Minibinder variants against an Anaerospora helix-turn-helix protein

The target is a helix-turn-helix protein from Anaerospora, possibly a single domain of it. Its site is mostly helical, with hydrophobic side chains interspersed with charged ones. All structures and binding effects here are computed, not measured, and may be mistaken.

Target sequence: MIKPQYALRLAELRSARGLTQQQLADLTGLTRGRLNNYEQGTREPDLVTLQSLADFFQVTTDFLLGRTDTTGDFTAETMSKIDQALDEDPELLAFWLETKKRPDLQLFLKQVKSASPKAIRQMMTIIKMIEEEESDES

Starting binder: SSELDEILEAIEGADRDELEELFRRLIRLLRRVARRIREGGDLSERERRRLERKARRIFMAAVAVEYLIDWMAQ

A model of the two together, with the target as the first chain:
């Protein structure tokens, strides 16, 4: 099944926020049925609707339309920049490389790749509080 | 109430130049924390786990900051 990029990205952005289709519809003034048709690719959002969705998720319309396809490329380049910042200290670089392999860090990276800039900023505030509480027992 | 907490709070409103500086601060902080973990042979297990969690938070912050910088460069 081939879906247009706006359909795939809309579903990913909604899922990253933990919203059901009904909840997103309520927050954006759409009906659930129309939103589902956008996510299935059976109906194209008009320009006003596209802008409203982009504004809600704090992304560009170009991102929703798939005109920028660089989210995965950011991950590799971002990690390389951090590696380069540590290049002068081999022991620190080794520590960093081992830390990168942890499942909780891999999950975080996956979430960041699908998140809007606003969502990324909000995740940092929450992570500050949650990770201090996710301590030793669970 | 730590330097990391200050950096994390500053991310929310930071422009690109501020994000670049926050990245550098995060790398310096990561360096200090990682060295304490390696060189702290007499740390209790609880203290070691706390420092390791802090190092992971610094790493996550650095990744997030660099992603934001890349978004703003588009």

The binder has 74 residues, and all three of its helices meet the target. Edits always name binder residues. Each design is built on and compared with the current lead, the best so far.

In silico, A34V/A73D should raise affinity for the target. On helix 2, A34 only grazes target L92 and F95, while the larger valine rests against both. Position 73 on helix 3 makes no lasting contact, so valine is the likelier contributor, though it is not tested alone. Both edits carry forward.

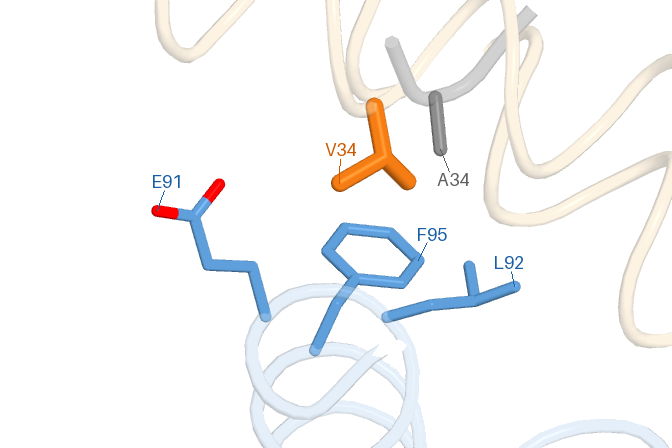
A34V beside target E91, L92 and F95, with the old side chain gray, the new orange and target residues blue. Here and below, any dashes link polar atoms that lie close in one sampled model; the text counts only contacts that most of the models share.

For L19D, predicted binding moves downward. This helix 2 position gains a salt bridge to target R121, but binder E12 loses its backbone hydrogen bond to that arginine. The aspartate may draw R121 away from a more useful arrangement. The current lead stands.

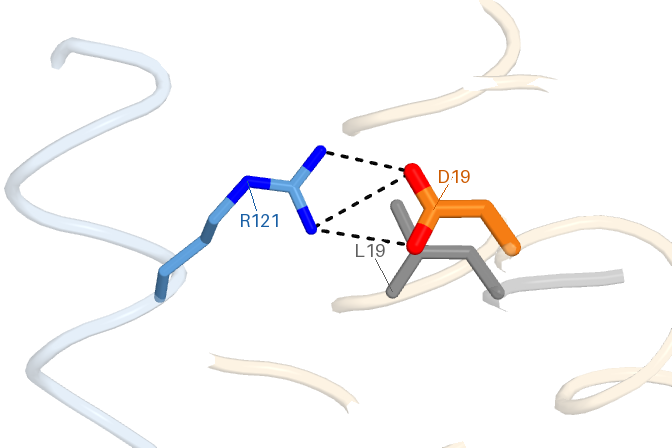
L19D beside target R121.

L30A likely makes a tighter binder in the model, and is kept. Alanine gives up most of leucine's packing on target L92 and F95, yet its helix 2 neighbors R31 and I37 now lie against target D89 and F95, respectively. Removing bulk may let the helix settle better.

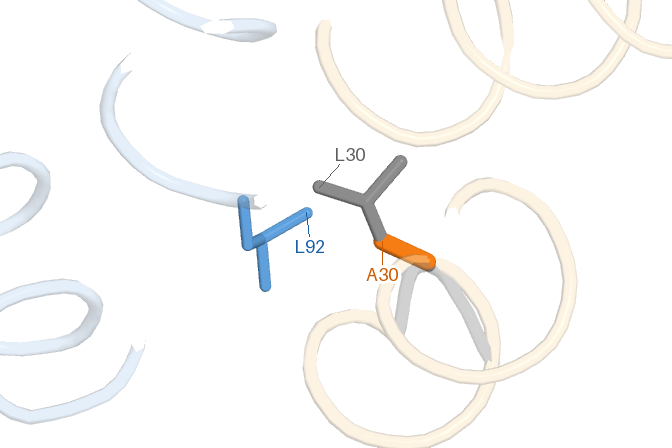
L30A near target L92, with the old binder laid onto the new pose.

My read of the prediction for I27V/F59Y/Y67Q is a probable loss in affinity. Binder residue 27, on helix 2, moves from target L86 to A85. On helix 3, Y59 leaves target L92 and F95 for other neighbors, and Q67 loses the ring's contacts with target F74, T75 and T78. Disturbed aromatic packing is a plausible cause, and the edits are dropped.

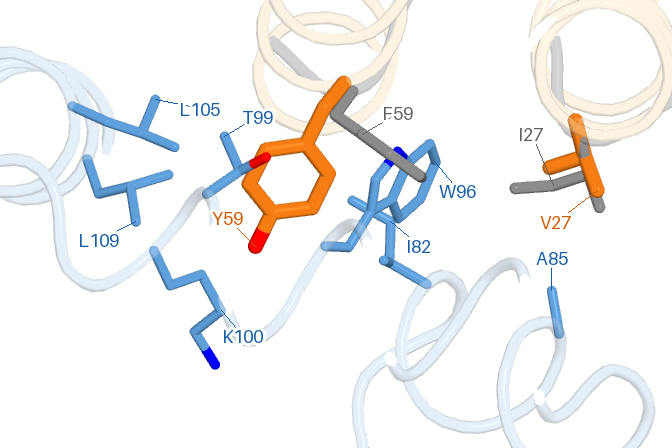
F59Y and I27V among target I82, A85, W96, K100 and L105.

By calculation, R38E/F59H should lower affinity sharply. Reversing the charge on helix 2 removes the salt bridge to target E91. The more polar H59 hydrogen-bonds to target R102 but abandons L92, F95 and W96, and the binder shifts position. Neither edit is kept.

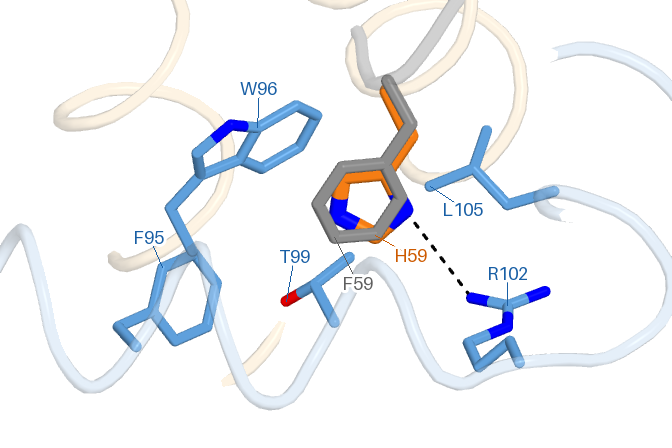
F59H near target F95, W96 and R102, with the old binder laid onto the new pose.

With F59I/A64G/Y67A/W71S, modelled binding heads steeply downward. All four edits shrink helix 3 side chains. I59 keeps the same neighbors, but G64 only brushes target M124, A67 scarcely reaches target F74 and V112, and S71 loses target P117. The combined loss of buried surface probably explains the drop, and the current lead stays.

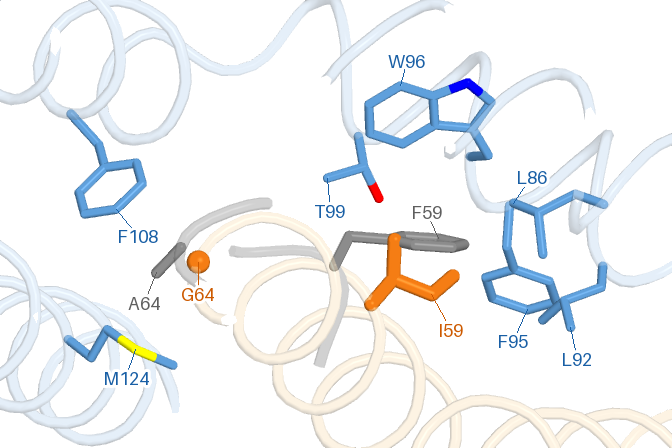
F59I and A64G with target L92, F95, W96 and M124.

D70E is predicted to make the binder tighter, and joins the current lead. The longer helix 3 acid trades polar bonds to target T78 and K81 for contact with E77, which hardly explains a gain. New salt bridges elsewhere, from binder K54 and R56 to target E131 and D104, may contribute.

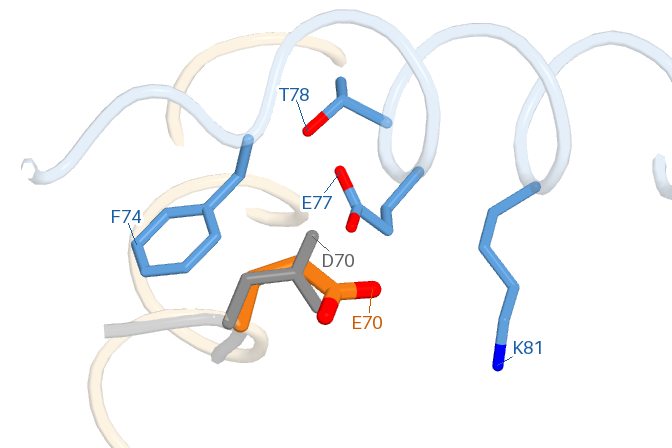
D70E beside target F74, E77, T78 and K81.

I read R57V/W71H as a large loss in computed affinity. On helix 3, valine cannot replace arginine's salt bridges to target E131 and E134. Histidine keeps target F74 but loses tryptophan's reach to T70, G72 and P117. Either loss could matter, and both edits are set aside.

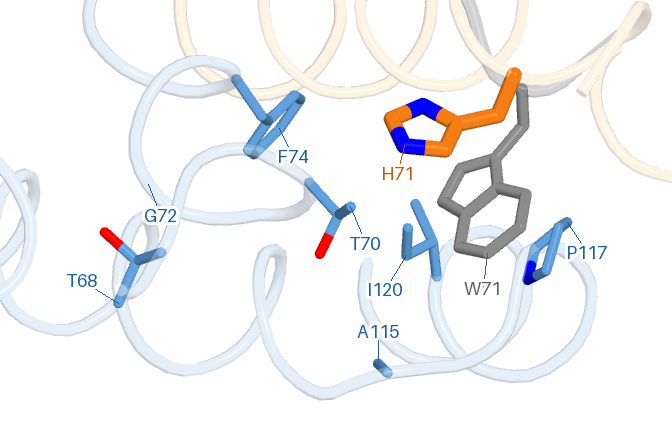
W71H near target T70, G72, F74 and P117.

In silico, R31Y/F59M should cut affinity heavily. Y31 still touches target D89 but has no charge to pair with it. M59 holds target W96 while losing L92 and F95, suggesting that a flexible chain substitutes poorly for the ring. The current lead is unchanged.

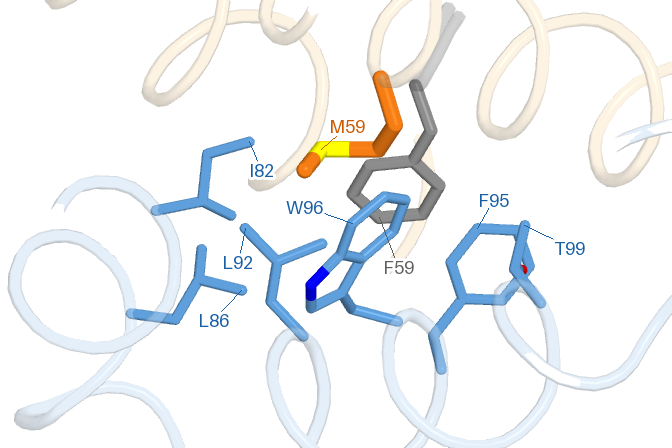
F59M among target L92, F95 and W96.

For E12Q/V63I/E66Q, the predicted direction of binding is upward. On helix 1, Q12 adds hydrogen bonds to target T125 and the backbone of R121. On helix 3, I63 stays against target I82, W96 and F108, exchanging T78 and M79 for L105, while Q66 keeps the same neighbors. All three carry forward, with their separate shares unknown.

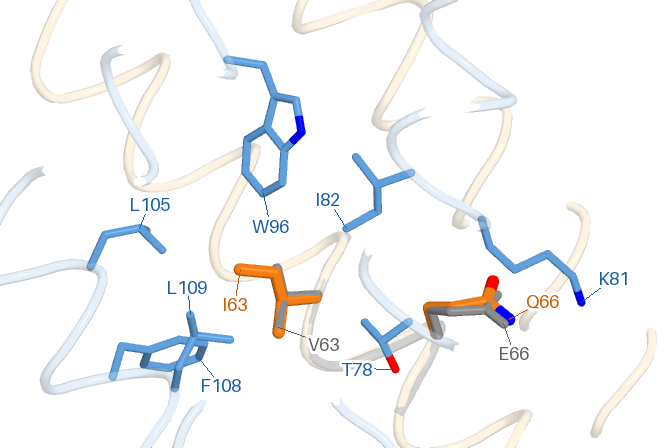
V63I and E66Q with target T78, K81, I82, W96 and L105.

R31K/Q66H/Y67R/E70I likely gives a looser binder in the model. K31 loses the salt bridge to target D89, I70 loses the one E70 now makes to target K81, and R67 leaves target T78. A hydrogen bond from H66 to target T78 apparently cannot compensate, and the set is dropped.

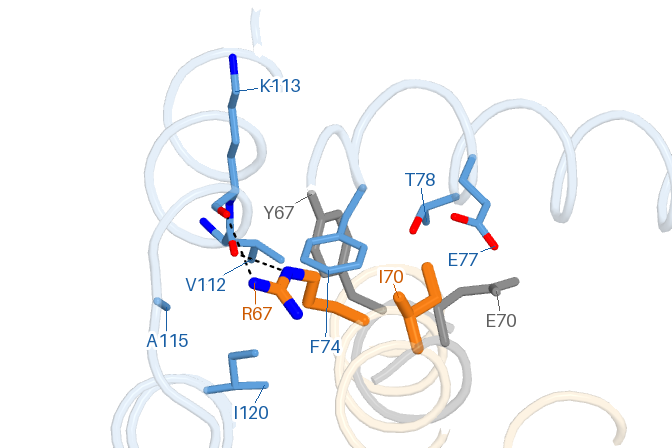
Y67R and E70I near target F74, E77, V112 and K113.

My read on I27T/F59I/Q66E is a probable loss in predicted affinity. The smaller, polar T27 lets go of target L86, and I59 loses target L92 and T99. E66 pairs with target K81, but the thinner hydrophobic packing seems to count for more. The current lead holds.

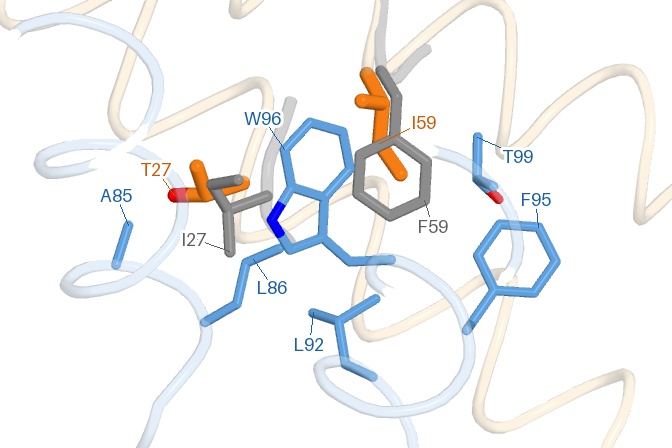
F59I and I27T beside target A85, L86, L92, F95 and W96.

By calculation, D5E/E9Q/R53N should leave affinity about the same. On helix 1, E5 gains contact with target E131 and E132 but still faces like charge, and Q9 stays against target K128. On helix 3, N53 gives up a salt bridge to target E134. These effects may be small or may cancel, and none of the edits is kept.

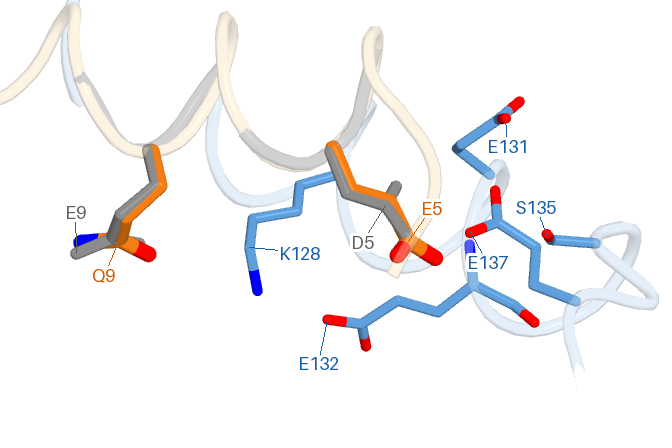
D5E and E9Q near target K128, E131 and E132.

With A64G/E70D, modelled binding shows no real movement. Glycine loosens contact with target M124, while aspartate keeps the salt bridge to target K81 and adds a hydrogen bond to T78. This pair alone cannot distinguish offsetting effects from neutral ones. The current lead remains.

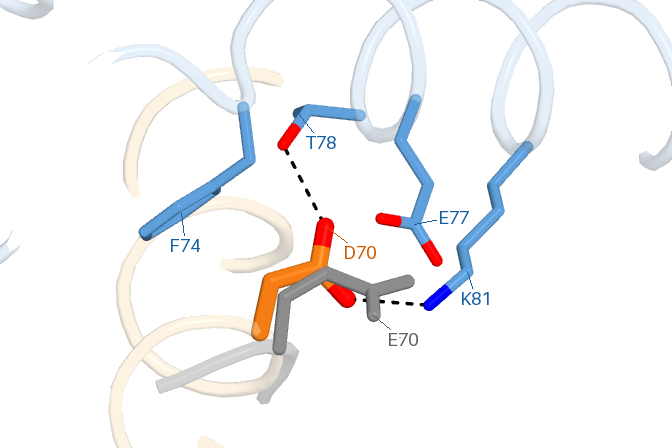
E70D with target F74, E77, T78 and K81.

M60Y/I63V/A64W/Q74L is predicted to make a much looser binder. On helix 3, Y60 adds a hydrogen bond to target D104, V63 loses target L105 and L109, and W64 presses against target F108 and the stretch from I120 to M124. L74, at the binder's tip, stays on target F74. Binder L8 and I11 lose contact with target K128 and M124, respectively, so the bulky tryptophan may be wedging helix 1 away, although its effect is not isolated. All four edits are dropped.

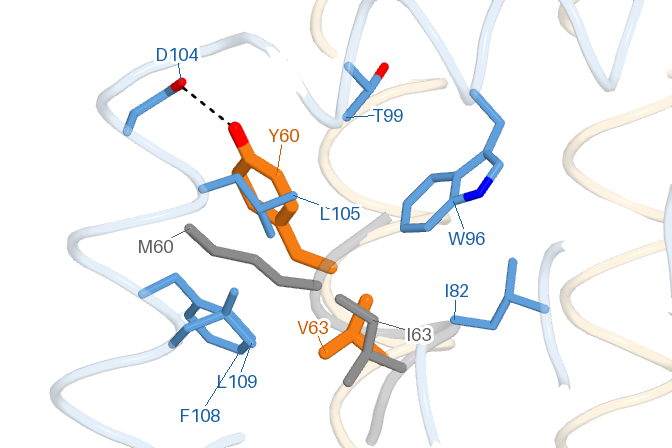
I63V and M60Y among target I82, W96, D104, L105, F108 and L109.

I read E70D alone as probably no real difference in computed affinity, and it is not adopted here. Both acids touch target F74 and pair with K81. Aspartate adds a hydrogen bond to target T78, while binder Y67 loses its hydrogen bonds to the target backbone. Since the opposite swap helps in an earlier design, the preference seems to depend on the surrounding sequence.

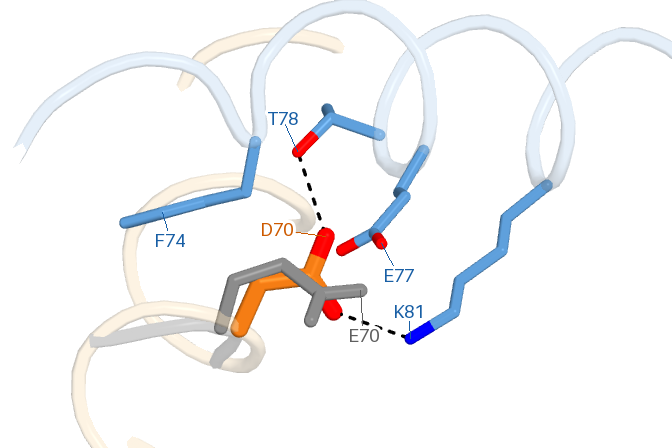
E70D beside target F74, E77, T78 and K81.

In silico, A64G alone should not alter affinity. Alanine's methyl group rests on target M124, whereas glycine only skims target I120 and M124. The methyl therefore seems to contribute little, and the earlier A64G/E70D pair looks like two neutral edits. The current lead keeps its alanine.

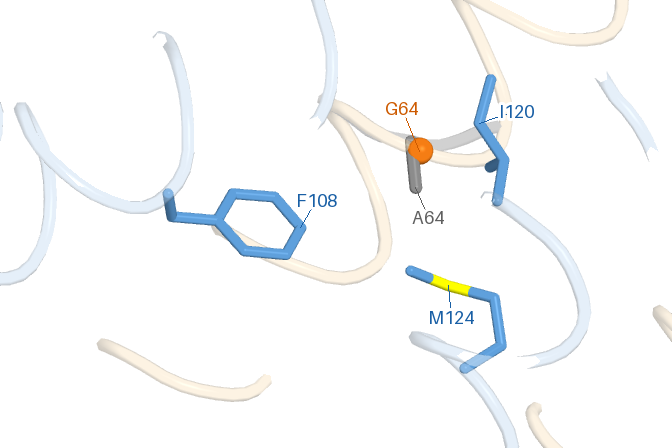
A64G near target F108, I120 and M124.

For D5A/A62M/Y67F/E70D, predicted binding moves upward. A5 removes a negative charge from beside target E131 and E132 and lies against target K128. On helix 3, M62 reaches target L86, where alanine only grazes target I82. F67 gives up tyrosine's hydrogen bonds to the target backbone but keeps the ring against target F74, T78 and V112, adding T75 and L109. D70 again hydrogen-bonds to target T78. Because E70D is neutral alone, the gain probably comes from among the other three edits. All four are kept.

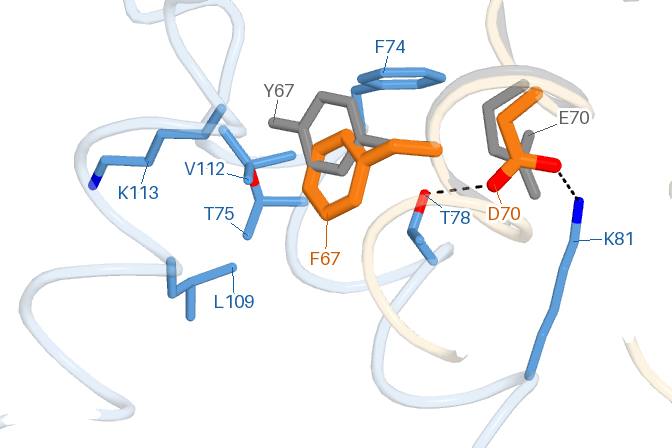
Y67F and E70D among target F74, T75, T78, K81, L109 and V112.

Q66E/W71F likely leaves the binder neither tighter nor looser in the model. E66 keeps glutamine's neighbors and adds a salt bridge to target K81. F71 stays on target P117, exchanging target T60 for T70 and I120, which suggests that a smaller hydrophobic ring can serve here. Neither edit is adopted.

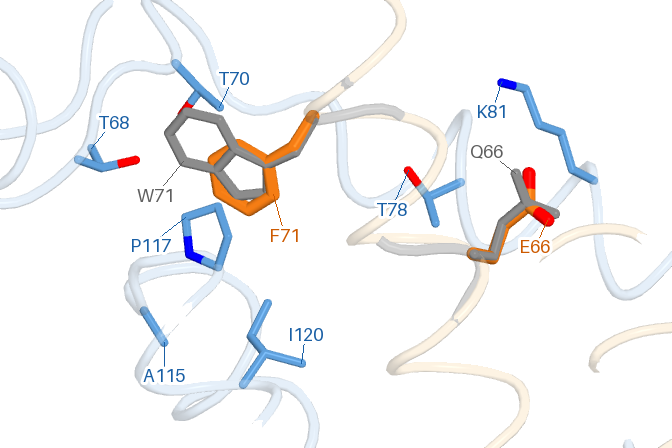
W71F and Q66E with target T70, T78, K81, P117 and I120.

The best design overall is the one made with D5A/A62M/Y67F/E70D. It differs from the starting binder by D5A/E12Q/L30A/A34V/A62M/V63I/E66Q/Y67F/A73D, with position 70 back at aspartate. It is predicted to bind far better than the start, and its interface is modelled with confidence.

Final binder: SSELAEILEAIQGADRDELEELFRRLIRLARRVVRRIREGGDLSERERRRLERKARRIFMAMIAVQFLIDWMDQ

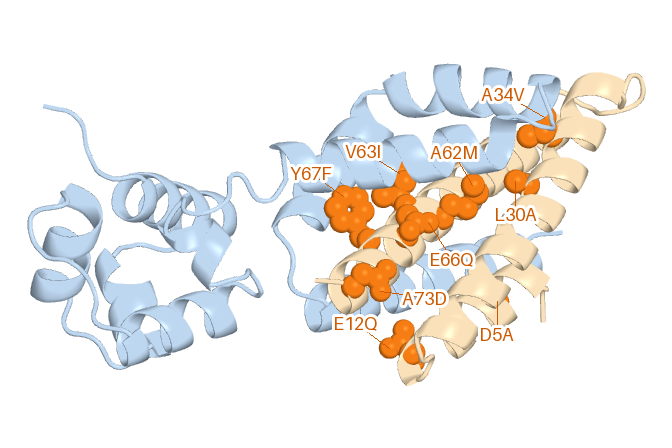
The final complex, with the target pale blue, the binder pale orange and side chains that differ from the start as orange spheres.

The predictions favor a hydrophobic face on binder helix 3 as the center of the interface. Phenylalanine at 59 sits against target L92, F95 and W96, and every design that replaces it fares worse, though always alongside other edits. The best design also has isoleucine at 63 against target I82, W96 and F108, and methionine at 62 against target L86. An aromatic ring suits binder position 67, between target F74 and V112, and tryptophan or phenylalanine suits 71, on target P117. On helix 2, the favored pattern is isoleucine at 27, a small alanine at 30 and valine at 34.

Around that core, the predictions favor arginines at binder positions 31, 38 and 57, facing target D89, E91 and the E131 and E134 pair, respectively. They also favor either acid at 70, near target K81, and the best design has glutamine at 12 beside target R121 and an uncharged residue at 5. The things to avoid, on this computed evidence, are an acid at 19 and, less certainly because they come in combinations, a bulky side chain at 64, small or polar replacements for the rings at 59, 67 and 71, and loss of those three arginines.